Biochemist: The target is large ribosomal subunit protein uL16 from Ehrlichia ruminantium: MFIPKKTKYKKDFKGRISGNAKGGYTLAFGTYGLKSLEPGRLTSKQVESARRSISRTLKRVGKVWIRVFCHTPVSKKPMDVRMGKGKGSIEMWVCKVKPGKILFEISGVSLNLAKEALQKSQAKLPVKCKFISDEL

The starting binder is an antibody Fv: VH: EVQLVESGAEVKKPGSSVKVSCKASGGTFNNLVISWVRQAPGQGLEWMGRIRIRNFETRYAQKFQGRVTITADESTSTAYMELSSLRSEDTAVYYCARFASSYYPDRKSYWGQGTTVTVSS VL: QSALTQPASVSGSLGQSVTISCTGTSSDIGLGDFLSWYQQHPGKAPNLMIYDTTRPSGVSNRFSGSKSGNTASLTISGLQAEDEADYYCSSLTDDQVVVFGGGTKLTVL

A model of the two together, with the target as the first chain:
Amino acid sequence: MFIPKKTKYKKDFKGRISGNAKGGYTLAFGTYGLKSLEPGRLTSKQVESARRSISRTLKRVGKVWIRVFCHTPVSKKPMDVRMGKGKGSIEMWVCKVKPGKILFEISGVSLNLAKEALQKSQAKLPVKCKFISDEL
Amino acid sequence: EVQLVESGAEVKKPGSSVKVSCKASGGTFNNLVISWVRQAPGQGLEWMGRIRIRNFETRYAQKFQGRVTITADESTSTAYMELSSLRSEDTAVYYCARFASSYYPDRKSYWGQGTTVTVSS
Amino acid sequence: QSALTQPASVSGSLGQSVTISCTGTSSDIGLGDFLSWYQQHPGKAPNLMIYDTTRPSGVSNRFSGSKSGNTASLTISGLQAEDEADYYCSSLTDDQVVVFGGGTKLTVL
């Protein structure tokens, strides 16, 4: 779950990983990856749906890393009664991605299985993506 | 810009081993995947294997499995390929390379100059 | 055995265009995702001409690559004498093994 719990303050999730601190757009953990080709906004629900699609395709074999974290709240009315403010309750959490951002990484599986897993997960995401490897 | 410099030519007898070095410069060595490719006289390119420097993971072509060992030394930014139980068919030019991939932002492939290994009695 | 099939040779006249094909012989070959084209002159290391659909800096725009299904093509337009060389495609197999095609000798007439 990539959704922060509700609090009196908006807090960024501890351990936020930008993936953009150095090099930005390279594999850090796995041998295969799914890279965004366009800018977009991903919801935590979309990221989790993609992660579940990957896990299902891999049948729990190998290892998967998530390189995006949705820490930006998007609110919807009405205002939270307990807080007494004009700000609505948080409806969803989003993250902004730029072209070239790696979204997921996989290791410990074959190319065809990794490709199948990552390409199927693309259907859960609002951006076009590319399957990549550090070997070619 | 990455540069790959290989060790000099070698003449070997059948049954012996050869170890070719590949010194990398001009980049971050830890971030490289170094492949070894050979080419027998008049023949095509043949991939032998590679090492992923950041975790020292190796992969070998089936043909060379059991005879090839690829290693690296981060302190000297050098990769090595050792081929054992040499035969006359192993006479070839041996290249190290860092292939282009989406992983590297430069979209370039870097090759060593090649090391000629001659296996004869 | 190479899992990438190239014609053994092709030829073309100065100023003409030629196309060199590269066909995967197994569903395990990742030509759709991982494709490179190399030019090699005698006695020299291979030189990357096309990475996927992109020319590296310094490569003439006379060289272009395309892919369709399990086949890739390298097209060289405006043939020049120095284009006479061996050409190799490469890709990645299912188990992370790099493969090269058998090579194509281009003769410029």

How does it sit?

Structural biologist: All structures and effects on binding here are computed, not measured. Numbering runs sequentially along each chain, not by an antibody scheme.

The Fv surrounds the end of the target chain. Heavy-chain R50, R52 and R54 in CDR-H2 form salt bridges with the target's acidic D134 and E135, while heavy-chain F99 and light-chain F34, Y51 and V98 enclose target L136. Light-chain CDR-L1 and CDR-L3 meet the target helix carrying L111, N112 and K115. This is our first working design.

Biochemist: Does heavy-chain S101K with light-chain Q96F leave binding intact?

Structural biologist: No, it severely impairs predicted binding and is dropped. The CDR-H3 serine lay against target D134 and L136, and the CDR-L3 glutamine hydrogen-bonded to target Y32. The mutant cannot be placed reliably, so crowding by the larger side chains is only a guess.

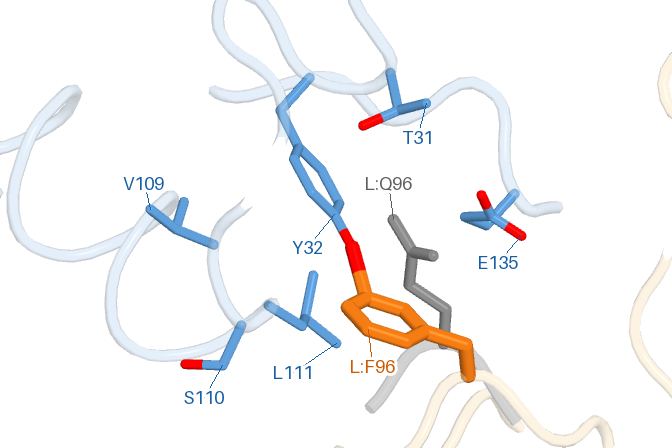
Light-chain Q96F near target Y32 and E135, with the old side chain gray, the new one orange and target residues blue. Throughout, dashed lines are the polar contacts of just the one model drawn; the text counts only contacts that most of the models share.

Biochemist: Summarise the binding consequence of light-chain G30D and G32D.

Structural biologist: Essentially unaltered predicted binding, so neither is kept. These CDR-L1 glycines had no stable contacts. Light-chain D30 now meets target L111 and forms a salt bridge with K115, which light-chain D32 only grazes. The cost of desolvating the charges may cancel the gain.

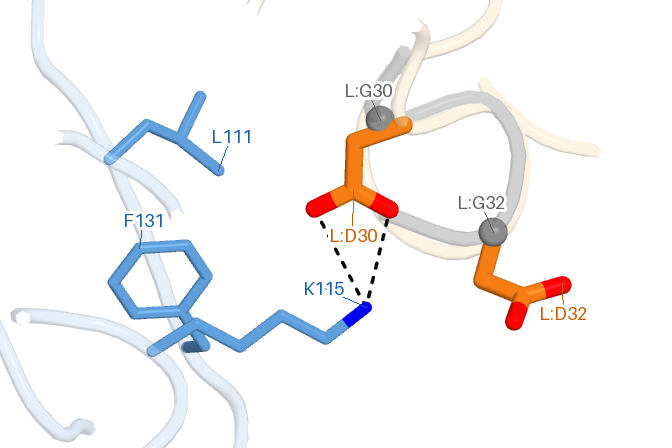
Light-chain G30D and G32D with target L111, K115 and F131.

Biochemist: Are light-chain D28E and D33H likely to reinforce the interaction?

Structural biologist: No, it is predicted to stay much as is, and the working design stands. Light-chain position 28 loses a faint touch on target N112, while the histidine trades a salt bridge to target K115 for contact with L111. That bridge appears dispensable.

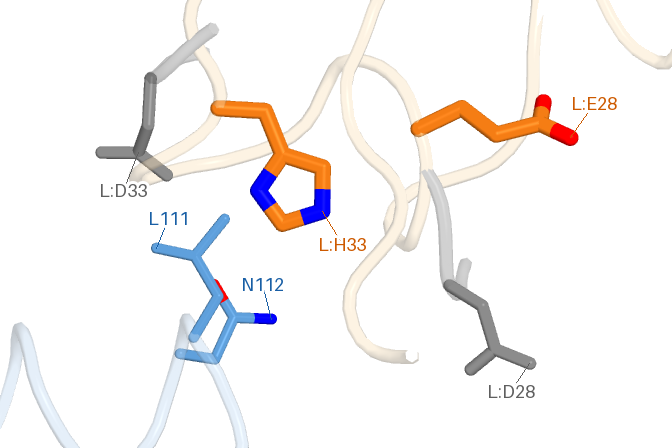
Light-chain D28E and D33H near target L111 and N112, with the old binder overlaid on the new pose.

Biochemist: Are light-chain Q96L and V97T favourable changes?

Structural biologist: Neutral in the prediction, and not carried forward. Leucine cannot keep glutamine's hydrogen bond to target Y32 and leans on target L111 and E135 instead, perhaps an even exchange. Light-chain position 97 has no lasting contact either way.

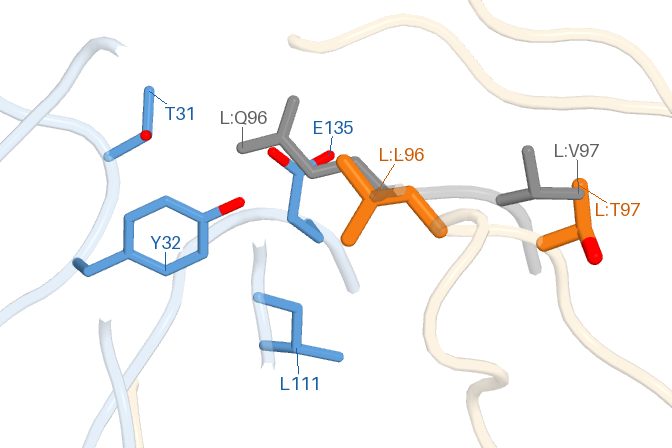
Light-chain Q96L and V97T with target Y32, L111 and E135.

Biochemist: Verdict on heavy-chain Y103D with light-chain G30Y?

Structural biologist: Predicted to be beneficial, and this mutant becomes the working design. The CDR-H3 aspartate keeps tyrosine's contacts with target T26, L27 and D134, and adds backbone-mediated hydrogen bonds with target L27, K35 and S133. Light-chain Y30 reaches the target helix as glycine did not, covering L111, N112 and K115 and hydrogen-bonding to N112. Together these gains seem to outweigh placing another acid near target D134, though neither change can be credited alone.

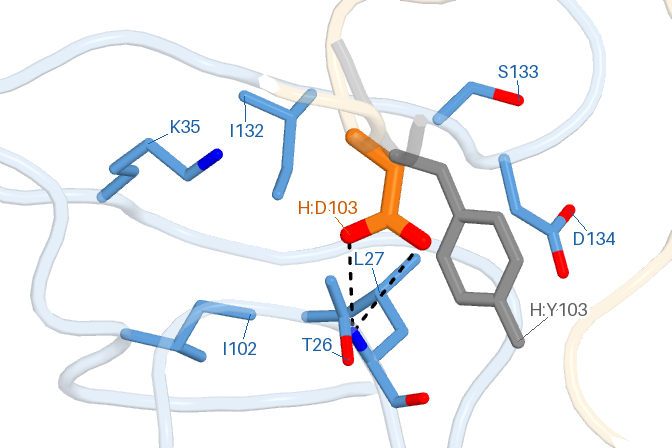
Heavy-chain Y103D with target L27, K35, S133 and D134.

Biochemist: Do light-chain Y30I and V98Y leave binding intact?

Structural biologist: No, modelled binding falls sharply, so both are discarded. Isoleucine still touches target L111 and N112 but loses K115 and the hydrogen bond. Light-chain Y98 meets target L136 as valine did, while heavy-chain F99 loses that contact, suggesting that the added ring crowds this pocket.

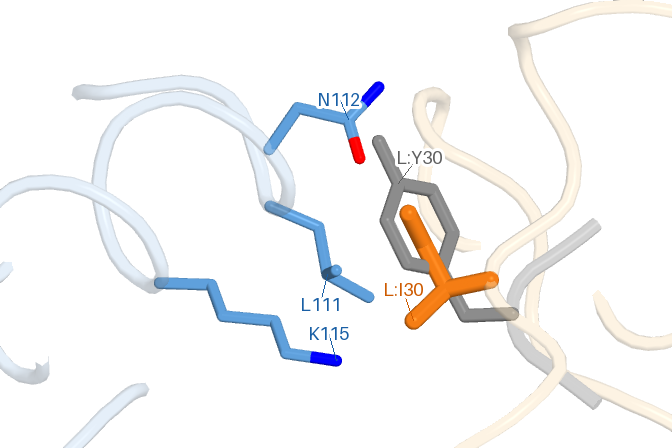
Light-chain Y30I with target L111, N112 and K115.

Biochemist: Sum up the effect of heavy-chain D103L with light-chain F34L.

Structural biologist: Reduced predicted binding; the working design stays. Heavy-chain L103 retains the packing but loses the hydrogen bonds to target L27 and K35. Light-chain L34 keeps target L111 and L136 but no longer covers the strand from F131 to S133. Either loss could be responsible.

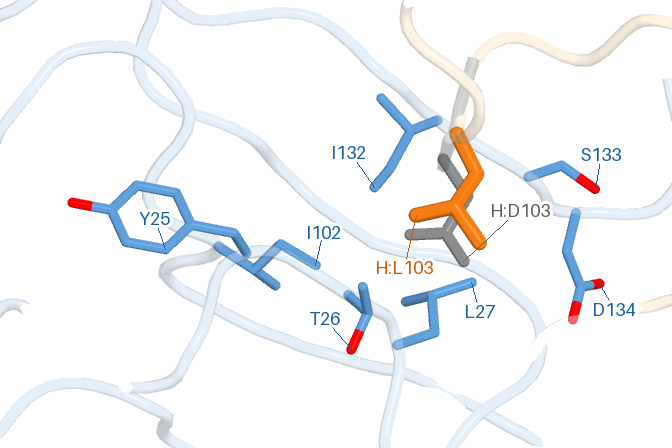
Heavy-chain D103L with target T26, L27 and D134.

Biochemist: Is the interaction likely to be reinforced by heavy-chain N31R with light-chain I29V?

Structural biologist: Yes, slightly, according to the prediction, and both join the working design. The CDR-H1 asparagine had no regular partner, whereas the longer arginine hydrogen-bonds to T26 in a target loop. Light-chain position 29 stays off the interface, although an indirect contribution is possible.

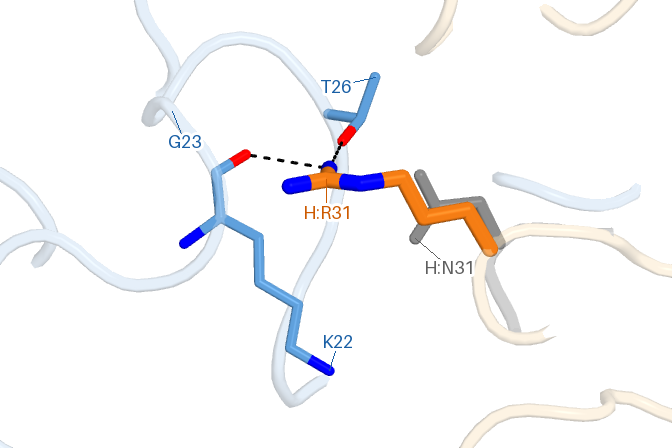
Heavy-chain N31R with target K22, G23 and T26.

Biochemist: Would heavy-chain R31W and Y104N be favourable?

Structural biologist: Neither favourable nor harmful as modelled, and they are not kept. Tryptophan replaces the hydrogen bond to target T26 with packing against A28. Asparagine only brushes target T26 and K35, where tyrosine rested on T26. The new packing may offset those losses.

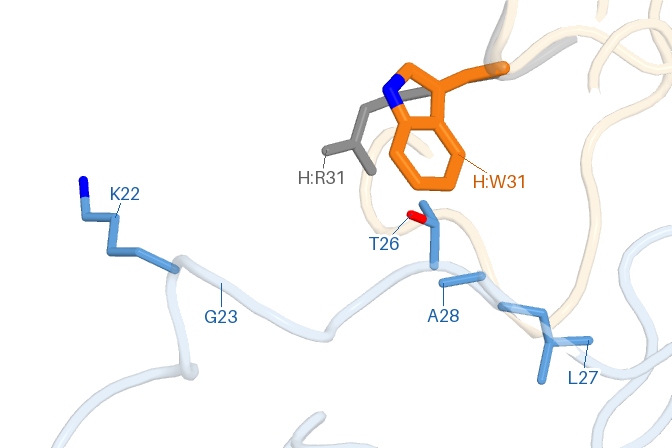
Heavy-chain R31W with target T26, L27 and A28.

Biochemist: Verdict on light-chain G32K and Q96L?

Structural biologist: Slightly detrimental to predicted binding, so both are dropped. The lysine, like the glycine, finds no consistent partner. Leucine lies against target Y32 and L111 without glutamine's hydrogen bond, and heavy-chain R31 lets go of target T26. Those polar losses may explain the dip.

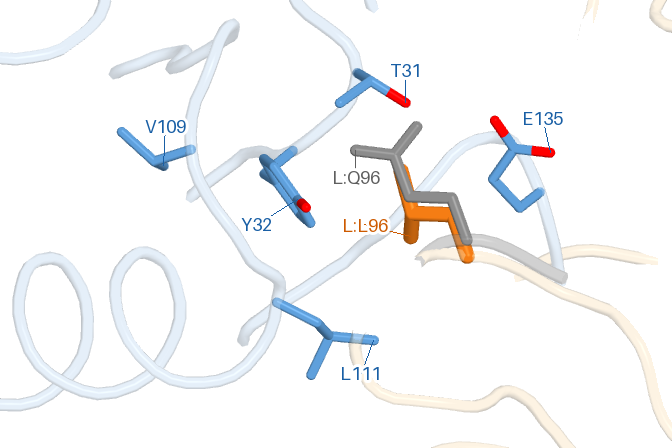
Light-chain Q96L with target Y32 and L111.

Biochemist: Does binding survive heavy-chain S101Y with light-chain D94Y?

Structural biologist: No, it is predicted to be greatly impaired, and the mutant is rejected. The serine sat against target D134 and L136, while the aspartate hydrogen-bonded to the target helix at L111 and N112. No trustworthy pose emerges. Either site may lack room for a ring.

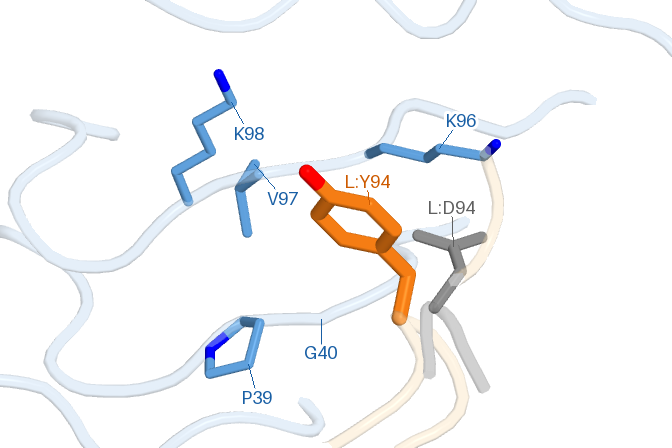
Light-chain D94Y near target P39, G40 and K96, with the old binder overlaid on the new pose.

Biochemist: Summarise what heavy-chain R31Q and S102T do to binding.

Structural biologist: Computed binding is reduced, so neither stays. Glutamine loses arginine's hydrogen bond to target T26. Threonine preserves serine's bonds with target K35, S133 and L136 and also presses on L136, which light-chain Y51 and L92 stop contacting. The lost bond or the extra methyl could be the cause.

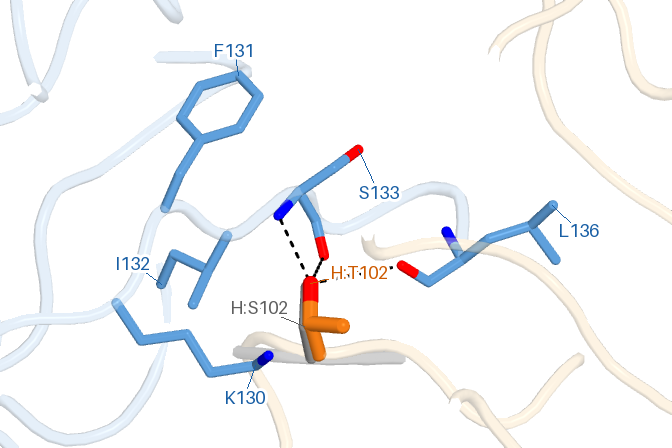
Heavy-chain S102T with target I132, S133 and L136.

Biochemist: Are light-chain Y30H and Q96G likely to strengthen the interaction?

Structural biologist: No, it is expected to stay about level, and the working design is unchanged. Light-chain Y30 now contacts only target L111; histidine reaches N112 too. Glycine gives up the hydrogen bond to target Y32, so that bond seems nonessential, or its loss is compensated.

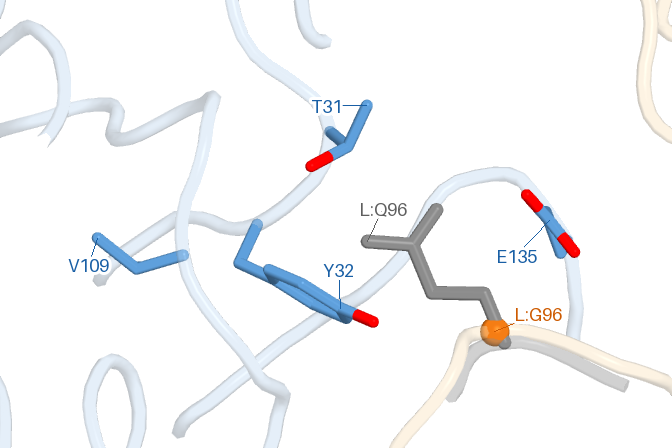
Light-chain Q96G with target Y32 and E135.

Biochemist: Is heavy-chain D103V with light-chain F34M favourable?

Structural biologist: No, it is predicted to be unfavourable and is set aside. Valine keeps some packing but loses aspartate's hydrogen bonds with target L27, K35 and S133. Methionine holds target S133 and L136 but releases L111, F131 and I132. Again the polar network and the aromatic ring go together, so their importance cannot be separated.

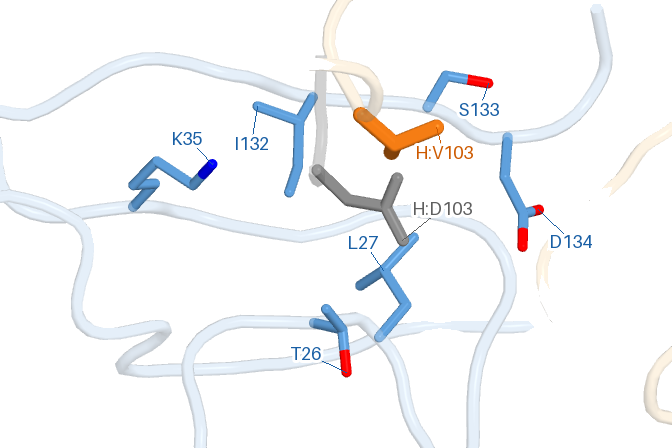
Heavy-chain D103V with target L27, K35, I132 and D134.

Biochemist: Verdict on heavy-chain F99Y with light-chain Y30T?

Structural biologist: Detrimental in the prediction, and not adopted. Phenylalanine simply rested on target L136; tyrosine adds hydrogen bonds to the target backbone from S133 to E135. But the pose shifts, and threonine loses the contact with target L111. New bonds may not repay a disturbed fit.

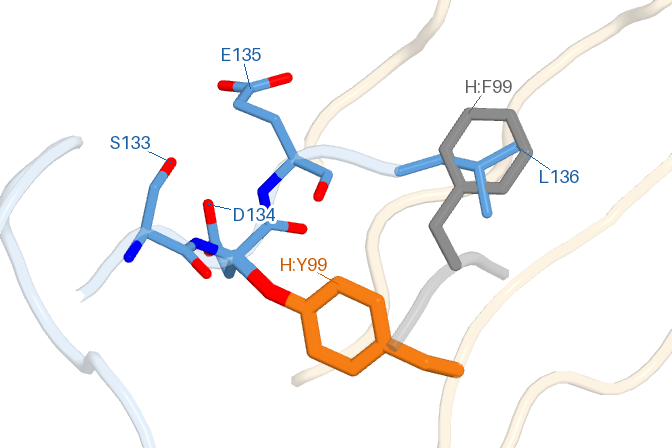
Heavy-chain F99Y near target S133 to L136, with the old binder overlaid on the new pose.

Biochemist: Does heavy-chain R52P with light-chain Y30M leave binding intact?

Structural biologist: No, it impairs modelled binding, so the working design holds. Proline forfeits arginine's salt bridges to target D134 and E135 and its contact with T31. Methionine keeps target L111 and adds N112, making the lost charge pairing the likelier explanation.

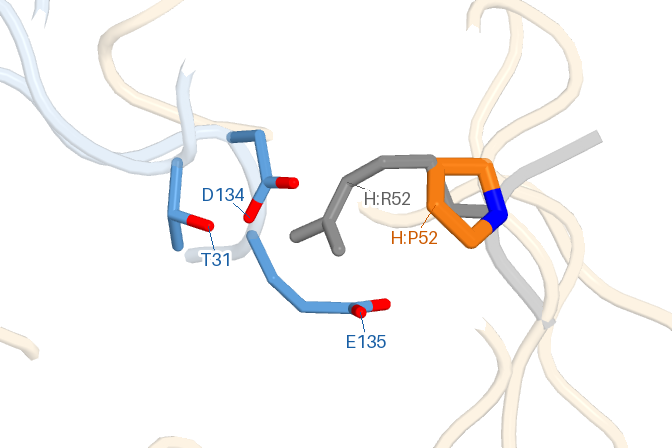
Heavy-chain R52P with target T31, D134 and E135.

Biochemist: What is the binding consequence of heavy-chain A100H with light-chain Y30N?

Structural biologist: Predicted binding is about unaltered, and neither is retained. Histidine, like alanine, only skims the target's tail. Asparagine leaves target L111 and hardly reaches N112, which suggests the tyrosine's packing is not indispensable.

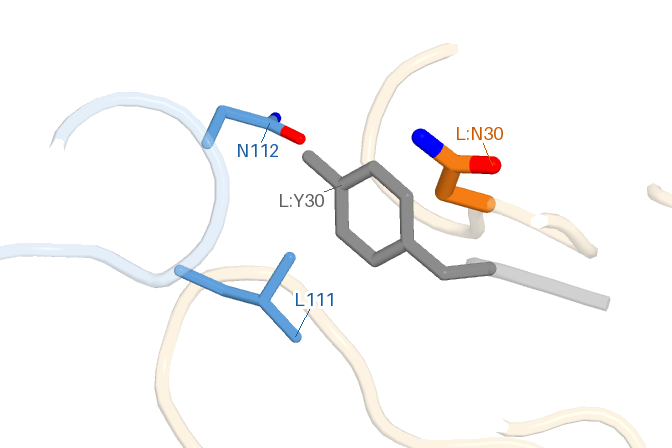
Light-chain Y30N with target L111 and N112.

Biochemist: Is the interaction likely to be reinforced by light-chain Q96N and V97T?

Structural biologist: Yes, it is predicted to be reinforced, and this becomes the working design. The shorter amide keeps the hydrogen bond to target Y32 and adds one to E135, which threonine, unlike valine, just touches. Light-chain V97T brought no gain alongside Q96L earlier, which points toward the asparagine without isolating it.

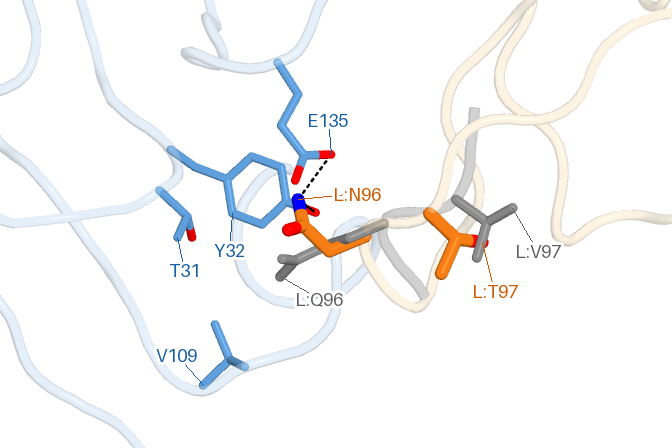
Light-chain Q96N and V97T with target Y32 and E135.

Biochemist: Is heavy-chain V33P with light-chain Y30G favourable?

Structural biologist: No, unfavourable as computed, and it is dropped. Proline keeps valine's contact with target D134 and adds E135, while glycine abandons target L111. Contacts with target T26, F29 and L136 are also lost elsewhere, perhaps because proline and glycine alter loop shape.

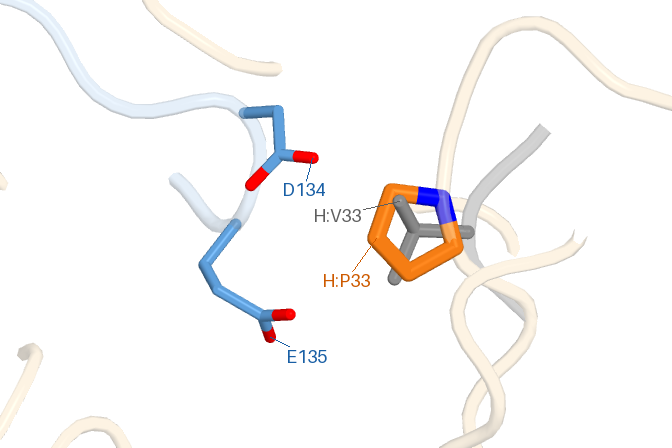
Heavy-chain V33P near target D134 and E135, with the old binder overlaid on the new pose.

Biochemist: Which design is best overall?

Structural biologist: The one carrying heavy-chain N31R and Y103D with light-chain I29V, G30Y, Q96N and V97T: VH: EVQLVESGAEVKKPGSSVKVSCKASGGTFNRLVISWVRQAPGQGLEWMGRIRIRNFETRYAQKFQGRVTITADESTSTAYMELSSLRSEDTAVYYCARFASSDYPDRKSYWGQGTTVTVSS VL: QSALTQPASVSGSLGQSVTISCTGTSSDVYLGDFLSWYQQHPGKAPNLMIYDTTRPSGVSNRFSGSKSGNTASLTISGLQAEDEADYYCSSLTDDNTVVFGGGTKLTVL

Its predicted binding is far better than the starting design's, and its interface is modelled with confidence.

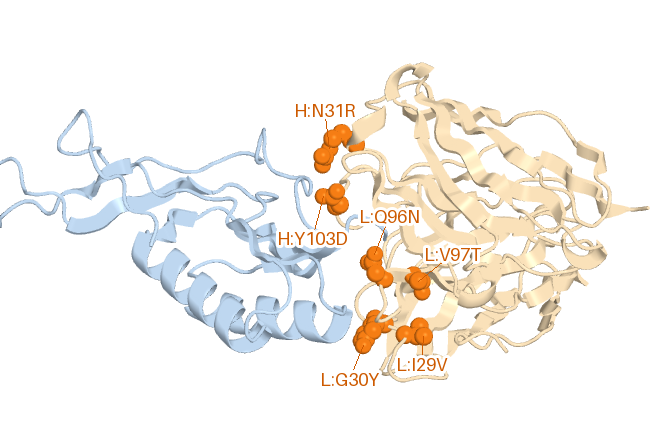
The whole final complex, target pale blue and binder pale orange, with side chains that differ from the start as orange spheres.

Biochemist: What does this target want from a binder?

Structural biologist: The predictions favour a close grip on its acidic, leucine-tipped tail. Arginines at heavy-chain 50, 52 and 54 pair with target D134 and E135. Heavy-chain F99 and light-chain F34, Y51, L92 and V98 give target L136 hydrophobic surroundings, with the light-chain F34 ring also covering the adjoining strand. Small polar residues suit heavy-chain 101 to 103, where S102 and D103 hydrogen-bond to the target backbone.

Around that core, they favour heavy-chain R31 reaching target T26, light-chain D94 holding the target helix, and a short amide at light-chain 96 linking target Y32 and E135. Light-chain 30 is less settled: tyrosine is kept, but mutants with histidine or asparagine fare similarly.

They argue against bulk at heavy-chain 101 or light-chain 94 and 98, against removing heavy-chain R52, and against making heavy-chain 103 and light-chain 34 aliphatic. Because the changes came in pairs, each single-position preference remains an inference.